# A minibinder for a bacterial putative restriction endonuclease domain-containing protein

Target sequence: MDWSEIVDNPYLQDLPFKIEQDRYGNILMSPASNWHGRIQVRLAKRLERELSGGEAFVECSVQTAEGVKVPDVVWQSDAHFAVHGDTTPMTVAPEICVEVLSPRNSRAEMDEKRALYLAAGAVEVWSCDKTGKMEFFDLSGQLAESKLAPGFPSHIV

Starting binder, 67 residues: GFTPDKFVFTQDEFLKFFSDPEVSEKLKKAIRIVRAESEGDDDEDEKAMARFGAFIIELYQEFAREQ

A model of the two together, with the target as the first chain:
């Protein structure tokens, strides 16, 4: 079953699920809260303010070594789009992939997703928790601030 | 395996359950009821989504028994 067939299921429309897939093709689903979507929009707006020559968007699916994963917010440069497009799923991750964490996410889960996004081609992987606290990472490890978006704050209101 | 926070379906389980229009209607009704009780408080919204997750577990168990 194709990823697009999963996400285009008409009976899932308007239900608040985040959907991902593992390497065996199993469908992973979790209920999503409204505050999570609100933070996603705030992040996308701020990315558009801090970066030029690209676009922010939400719920981007990315093919990874462990299945299709969905960073909550991404930023993709125009150059990246010209080569890779915005396919569903993307075969190369956008340059910036952001996860919005709920209090129930484990550190291990976030560490795993970060490694998968970097291996899939992301330059930086960020996290944003419910309070708006930001963490930034690249292949070298944790960064004090983003190299790609050095004006991006460590705390989103 | 199922917890209120995370569900793992095989593709066959997913298609059978989520392509059933009666299941879809029950889920839509349940989320409306659960969210109305939270009144927009972010902490109550998290609790509401956990109750929705518990409802999904119960609904799937009933659905699977009838298959």
């Amino acid at each position: 079953m194709d990823w697009s067939e999963i996400v285009d299921n008409p009976y899932l429309q308007d239900l608040p699920f985040k959907i991902e897939q593992d390497r065996y093709g199993n469908i992973l689903m979790s209920p999503a809260s409204n505050w999570h979507g609100r933070i996603q929009v705030r992040l996308a707006k701020r990315l558009e303010r801090e970066l030029s020559g690209g676009e922010a968007f939400v719920e981007c699916s990315v093919q990874t070594a462990e299945g299709v994963k969905v960073p909550d917010v991404v930023w993709q440069s125009d150059a990246h789009f010209a080569v890779h497009g915005d396919t569903t799923p993307m075969t190369v991750a956008p340059e910036i992939c952001v996860e919005v964490l709920s209090p129930r996410n484990s550190r291990a889960e976030m560490d795993e997703k970060r490694a998968l996004y970097l291996a899939a081609g992301a330059v930086e992987v960020w996290s944003c928790d419910k309070t708006g606290k930001m963490e930034f990472f690249d292949l070298s490890g944790q960064l004090a601030e983003s190299k790609l978006a050095p004006g991006f704050p460590s705390h989103i209101v | 395996g199922f917890t209120p926070d995370k569900f793992v379906f095989t593709q066959d389980e997913f298609l059978k359950f989520f392509s059933d229009p009666e299941v879809s209607e029950k889920l839509k009704k349940a989320i409306r009821i659960v969210r109305a009780e939270s009144e927009g408080d972010d902490d109550e919204d998290e609790k509401a989504m956990a109750r929705f997750g518990a409802f999904i577990i119960e609904l799937y168990q009933e659905f699977a028994r009838e298959q």

The site spanned the target's N-terminal region, an exposed strand and the surface beyond it. The binder's own strand paired with target Ile27 and Met29 through backbone hydrogen bonds. Its first helix lay against target Met1 and Leu12, its second ran from target Tyr11 to Pro16, and its third reached from target Phe17 to Trp35, Arg38 and Lys130.

All structures and effects on binding described here were computed, not measured. Each variant was compared with its parent, the best design up to that point.

## Phe7Tyr and Ser19Tyr

With Phe7Tyr and Ser19Tyr, the modelled interaction got weaker. Binder Tyr7 kept the strand pairing but lost side-chain packing against target Met29, perhaps because a hydroxyl suited this nonpolar patch poorly. Binder Tyr19 gained a hydrogen bond to the backbone of target Glu5, yet the pair was discarded.

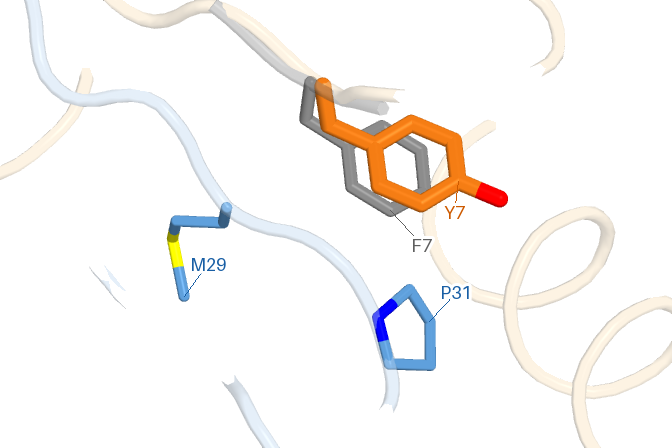
Phe7Tyr beside target Met29 and Pro31, with the old side chain gray, the new one orange and target residues blue. Throughout, dashed lines are the polar contacts of just the one model drawn; the text goes by what most predictions agree on, which may be fewer bonds.

## Phe14Tyr and Ser19Asn

Phe14Tyr and Ser19Asn gave a better predicted binder, which became the parent. In helix 1, Tyr14 retained phenylalanine's packing on target Leu12, Ile27 and Met29, extended it to Met1 and Ile6, and hydrogen-bonded to Asn9 and the Ile6 backbone. Binder Asn19 also bonded to target Asn9, which serine had only grazed. Either change could have helped by adding polar anchors beside a hydrophobic patch.

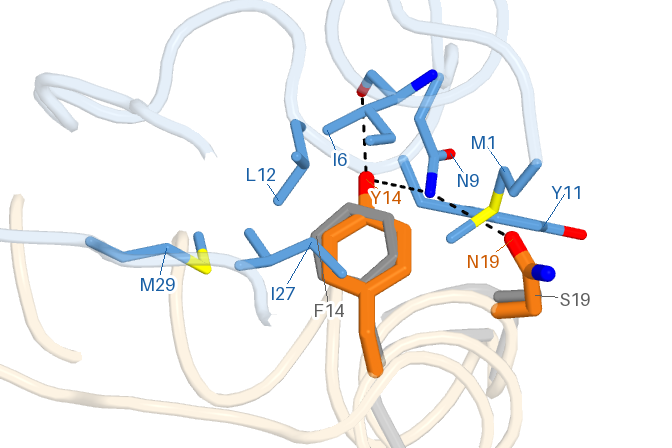
Phe14Tyr and Ser19Asn with target Met1, Ile6, Asn9, Tyr11, Leu12, Ile27 and Met29.

## Gln11Tyr and Tyr14Leu

Predicted affinity was far lower with Gln11Tyr and Tyr14Leu. Binder Leu14, smaller and without a hydroxyl, reached only target Leu12 and Ile27. Binder Tyr11 exchanged glutamine's hydrogen bonds to the backbone of target Met1 and Gly25 for one to Asn9. Both neighboring anchors were thus disturbed.

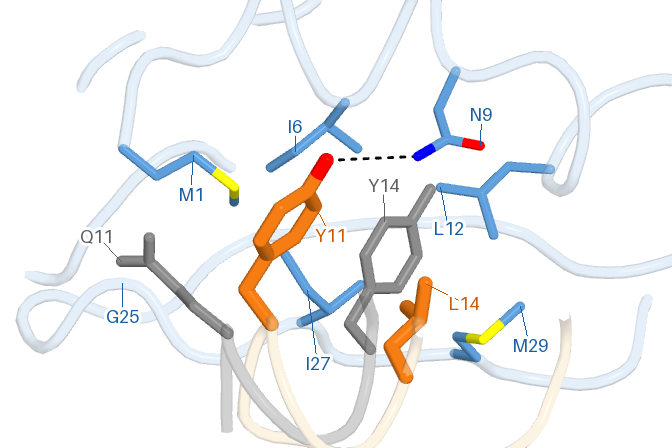
Gln11Tyr and Tyr14Leu with target Met1, Ile6, Asn9, Leu12, Gly25, Ile27 and Met29.

## Asp5Glu, Gln11Trp, Asn19Val and Asp42Tyr

The variant carrying Asp5Glu, Gln11Trp, Asn19Val and Asp42Tyr scored far below the parent. Binder Trp11 and Val19 made nonpolar contacts where the amides had made hydrogen bonds. Binder Tyr42 gave up the salt bridge to target Arg38, and Glu5 only brushed target Arg104. The added packing apparently could not replace the polar contacts.

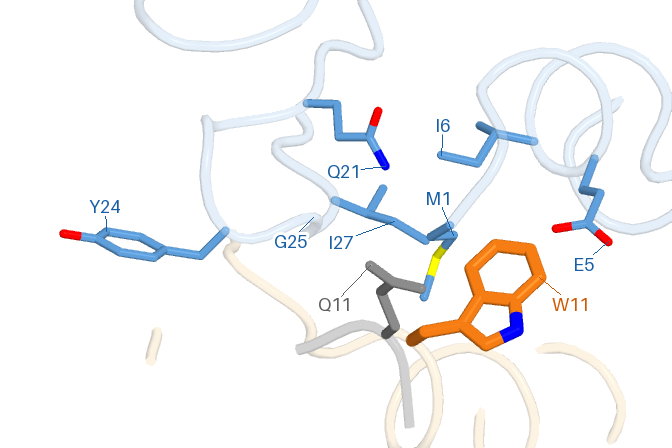
Gln11Trp with target Met1, Glu5, Ile6, Gln21, Tyr24, Gly25 and Ile27.

## Thr3Ser, Phe7Met, Gln11Glu and Ala50Leu

Thr3Ser, Phe7Met, Gln11Glu and Ala50Leu together strengthened the modelled interaction, and all were carried forward. In helix 3, Leu50 packed against target Arg104, which alanine had scarcely reached, and binder Asp5 gained a backbone hydrogen bond to target Ser30. These gains may have outweighed Met7's lost packing on target Met29 and Glu11's lost bond to target Gly25. Binder position 3 remained without a stable contact.

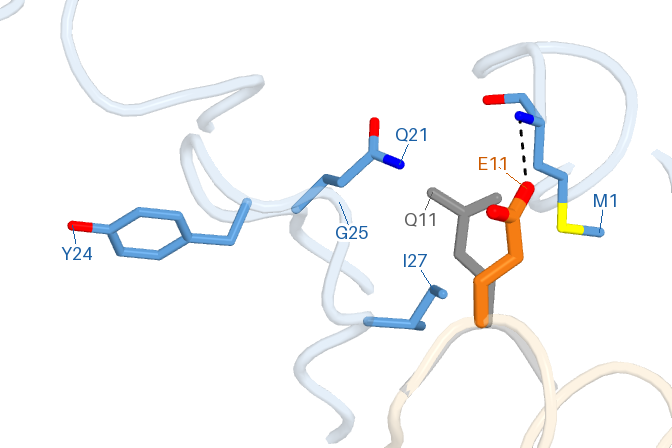
Gln11Glu with target Met1, Gln21, Tyr24, Gly25 and Ile27.

## Val8Pro and Leu15Phe

Val8Pro and Leu15Phe made a much poorer predicted binder, which could not be placed reliably. Binder Val8 had rested on target Asn26, between the two strand-pairing residues, and Leu15 on target Met1. Proline restricts the backbone and lacks an amide hydrogen, so it plausibly distorted the strand.

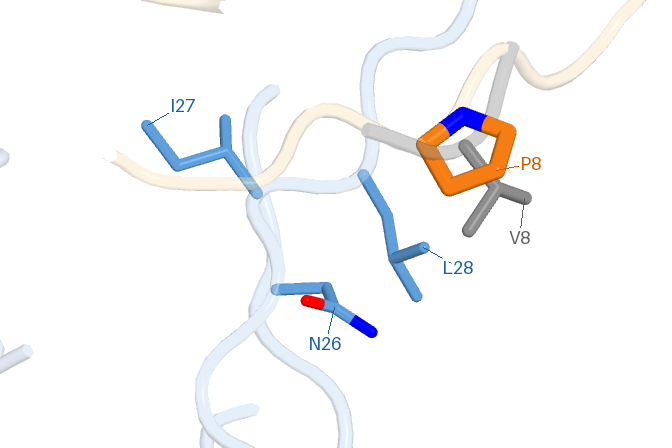
Val8Pro with target Asn26, Ile27 and Leu28.

## Tyr14Ser, Leu15Lys, Asp43Thr and Asp45Glu

On introducing Tyr14Ser, Leu15Lys, Asp43Thr and Asp45Glu, predicted affinity fell sharply. Binder Ser14 left the tyrosine's pocket largely empty, and Thr43 lost the salt bridge to target Lys130. Binder Lys15 still touched target Met1, while Glu45 added hydrogen bonds to target Asn34 and Trp35, suggesting that the cost lay at positions 14 and 43.

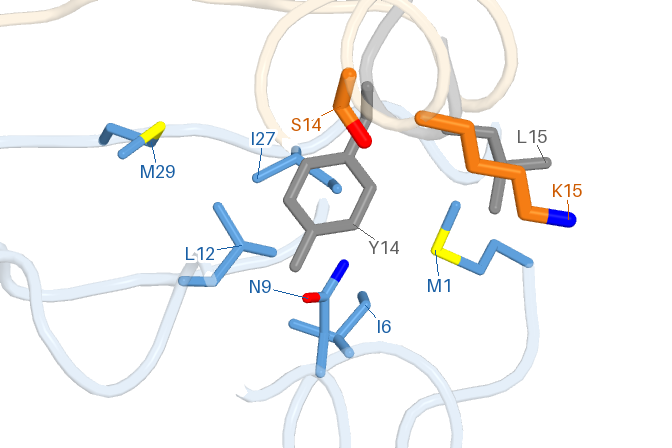
Tyr14Ser and Leu15Lys with target Met1, Ile6, Asn9, Leu12, Ile27 and Met29.

## Phe18Asn and Asp45Glu

Combining Phe18Asn with Asp45Glu greatly weakened the modelled interaction and left the binding position uncertain. Binder Phe18 had covered target Leu12 and Met29, a surface ill suited to a small polar amide. Because Glu45 had been accommodated in the preceding complex, Asn18 was the likelier cause.

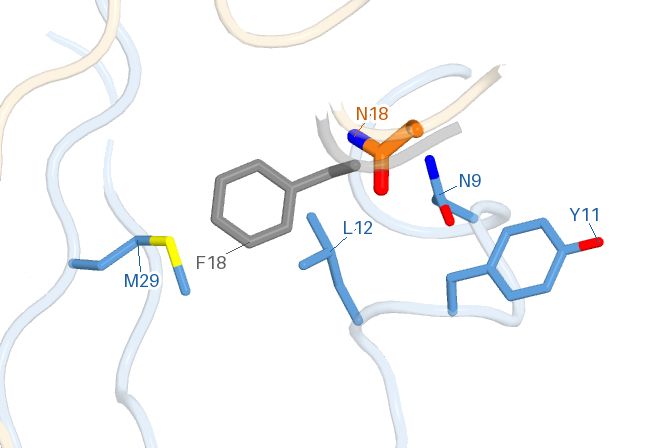
Phe18Asn with target Asn9, Tyr11, Leu12 and Met29.

## Glu11Asn, Phe18Ile, Ser24Lys and Asp42Glu

With Glu11Asn, Phe18Ile, Ser24Lys and Asp42Glu, the design scored well below its parent, and no dependable complex emerged. Besides the ring at position 18, the changes replaced the binder side chains that bonded to target Met1, Tyr11 and Arg38. Their effects could not be separated.

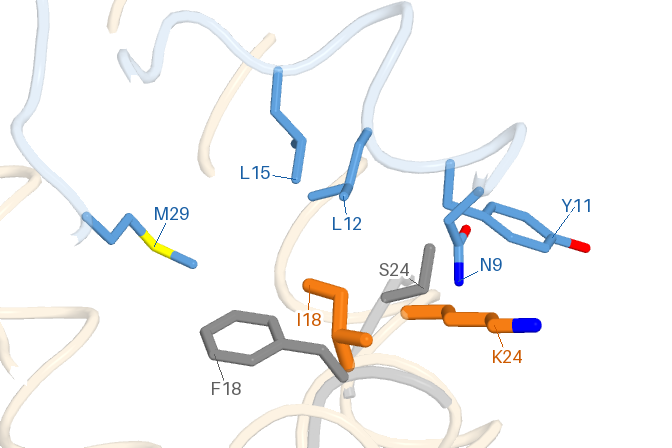
Phe18Ile and Ser24Lys with target Asn9, Tyr11, Leu12, Leu15 and Met29.

## Leu27Tyr and Ile56Met

Leu27Tyr and Ile56Met lowered predicted affinity. In helix 2, Tyr27 kept contact with target Leu15 and bonded to the backbone of target Tyr11, but binder Ser24 lost its own bond there, so the larger ring may simply have displaced an existing interaction. Binder Met56 touched target Phe17 as isoleucine had.

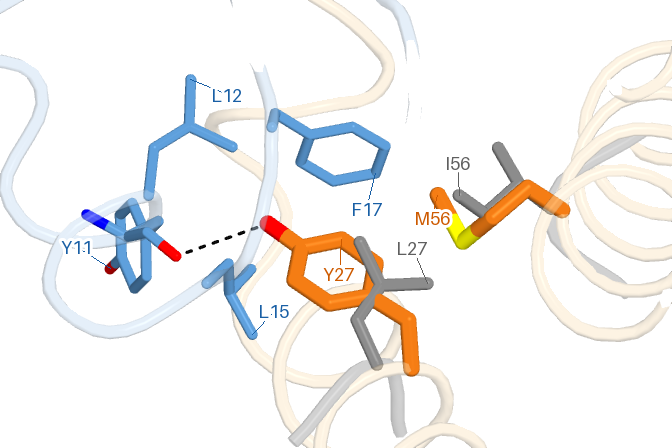
Leu27Tyr and Ile56Met with target Tyr11, Leu12, Leu15 and Phe17.

## Val8Asp, Glu11Gln, Tyr14Phe and Arg35Lys

A far poorer predicted binder resulted from Val8Asp, Glu11Gln, Tyr14Phe and Arg35Lys. Binder Asp8 lay near target Asp22, where repulsion was likely. On the binder's first helix, Phe14 lacked tyrosine's hydrogen bonds, and Gln11 bonded to target Gly25 instead of Met1. Binder Lys35 lost arginine's hold on target Pro16 and Asn34.

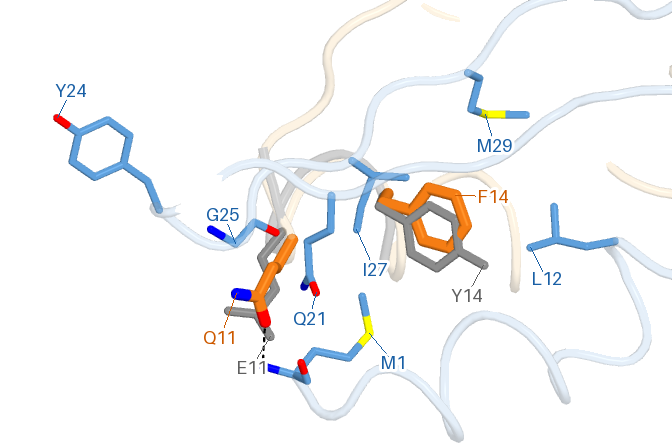
Tyr14Phe and Glu11Gln with target Met1, Leu12, Gln21, Tyr24, Gly25, Ile27 and Met29.

## Phe9Asn and Arg35Phe

The modelled interaction became much weaker with Phe9Asn and Arg35Phe, and the binder had no well-defined placement. Asparagine removed the binder strand's ring from target Met29, while phenylalanine could not supply arginine's hydrogen bond to target Asn34. Either loss might have been responsible.

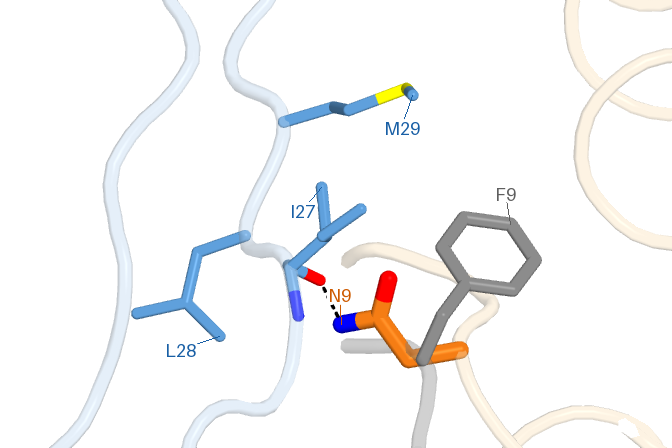
Phe9Asn with target Ile27, Leu28 and Met29.

## Phe2Leu and Leu15Phe

Phe2Leu and Leu15Phe left predicted affinity essentially unchanged, and the parent was retained. Binder position 2 made no lasting contact, and Phe15 lay on target Met1 just as leucine had. This tolerance pointed to proline as the problem in the earlier Val8Pro variant.

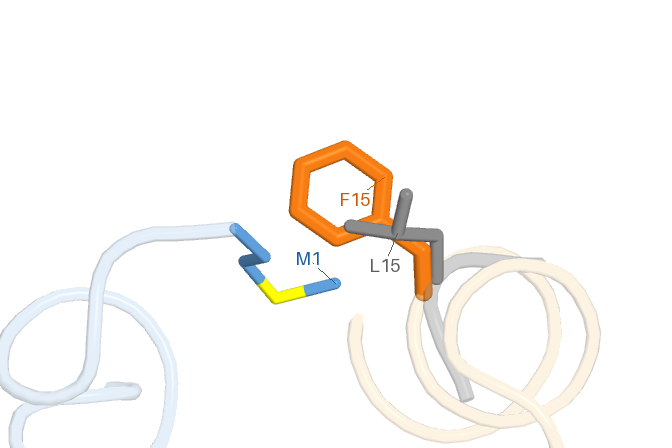
Leu15Phe with target Met1.

## Arg35Tyr and Met49Glu

The Arg35Tyr and Met49Glu variant scored far below the parent. The binder shifted, and its Tyr35 found no steady partner. Binder Glu49 abandoned methionine's packing on target Pro31, Ala32 and Ser33 for a salt bridge to Arg104, while binder Asp5 lost its bridge to that arginine. Packing was apparently sacrificed for a mere exchange of charge partners.

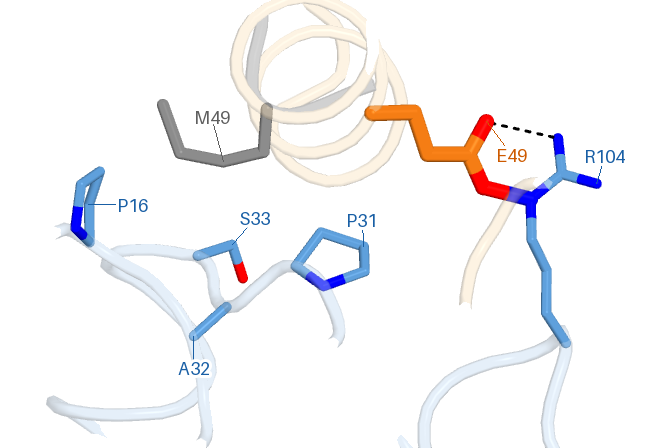
Met49Glu with target Pro16, Pro31, Ala32, Ser33 and Arg104.

## Phe2Leu and Ile56Thr

Predicted affinity rose with Phe2Leu and Ile56Thr, and both were kept. Binder Leu2 stayed clear of the target, while the smaller Thr56 largely withdrew from target Phe17 and binder Met7 gained contact with that ring. Such modest repacking did not clearly explain the improvement.

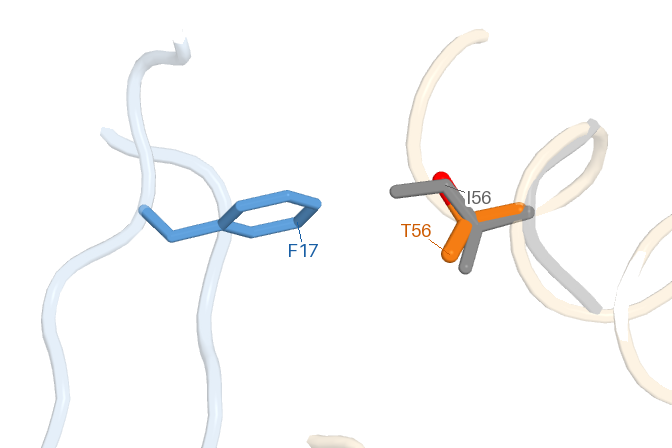
Ile56Thr with target Phe17.

## Tyr14Arg and Phe52Leu

Tyr14Arg and Phe52Leu yielded a poorer predicted binder. Of tyrosine's contacts, binder Arg14 preserved only packing on target Ile27, probably because a flexible, charged chain fitted the pocket badly. In helix 3, Leu52 still touched target Pro16 and Phe17 but no longer reached Pro31.

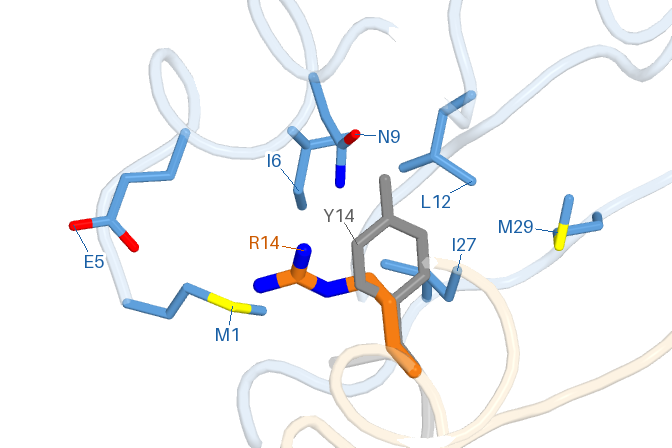
Tyr14Arg with target Met1, Glu5, Ile6, Asn9, Leu12, Ile27 and Met29.

## The resulting design and what the target favored

The best design combined Phe2Leu, Thr3Ser, Phe7Met, Gln11Glu, Phe14Tyr, Ser19Asn, Ala50Leu and Ile56Thr. It was a far better predicted binder than the starting design, with a confidently modelled interface.

Final binder: GLSPDKMVFTEDEYLKFFNDPEVSEKLKKAIRIVRAESEGDDDEDEKAMLRFGAFTIELYQEFAREQ

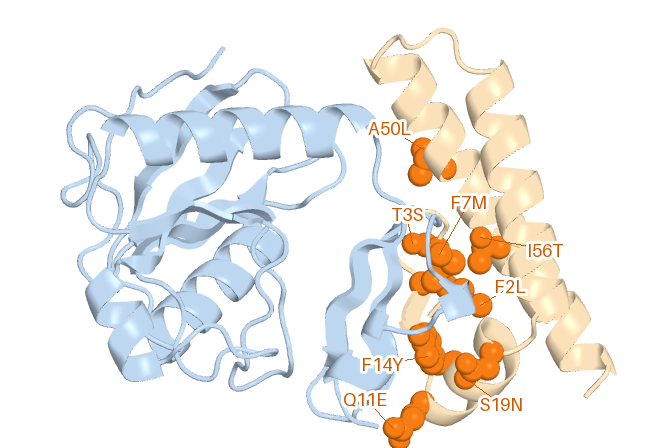
The final complex, with the target pale blue, the binder pale orange and side chains that differ from the start as orange spheres.

Since changes always came in groups, individual preferences remained inferences. The predictions favored an intact binder strand at positions 7 to 9, paired with target Ile27 and Met29, and aromatic residues at binder positions 9, 14 and 18 over the adjoining hydrophobic surface. Tyrosine suited position 14 by combining broad packing with hydrogen bonds to target Ile6 and Asn9. Binder Met49 and Phe52 covered the area around target Pro31, and Leu50 lay against target Arg104.

Around this core, the favored binders carried Glu11, Asn19 and Ser24 for hydrogen bonds to target Met1, Asn9 and Tyr11, Arg35 against target Pro16, and Asp42 and Asp43 opposite target Arg38 and Lys130. The predictions argued against variants with proline or aspartate at binder position 8, smaller or charged replacements for the core rings, glutamate at 49, or bulky aromatics at 11 and 35.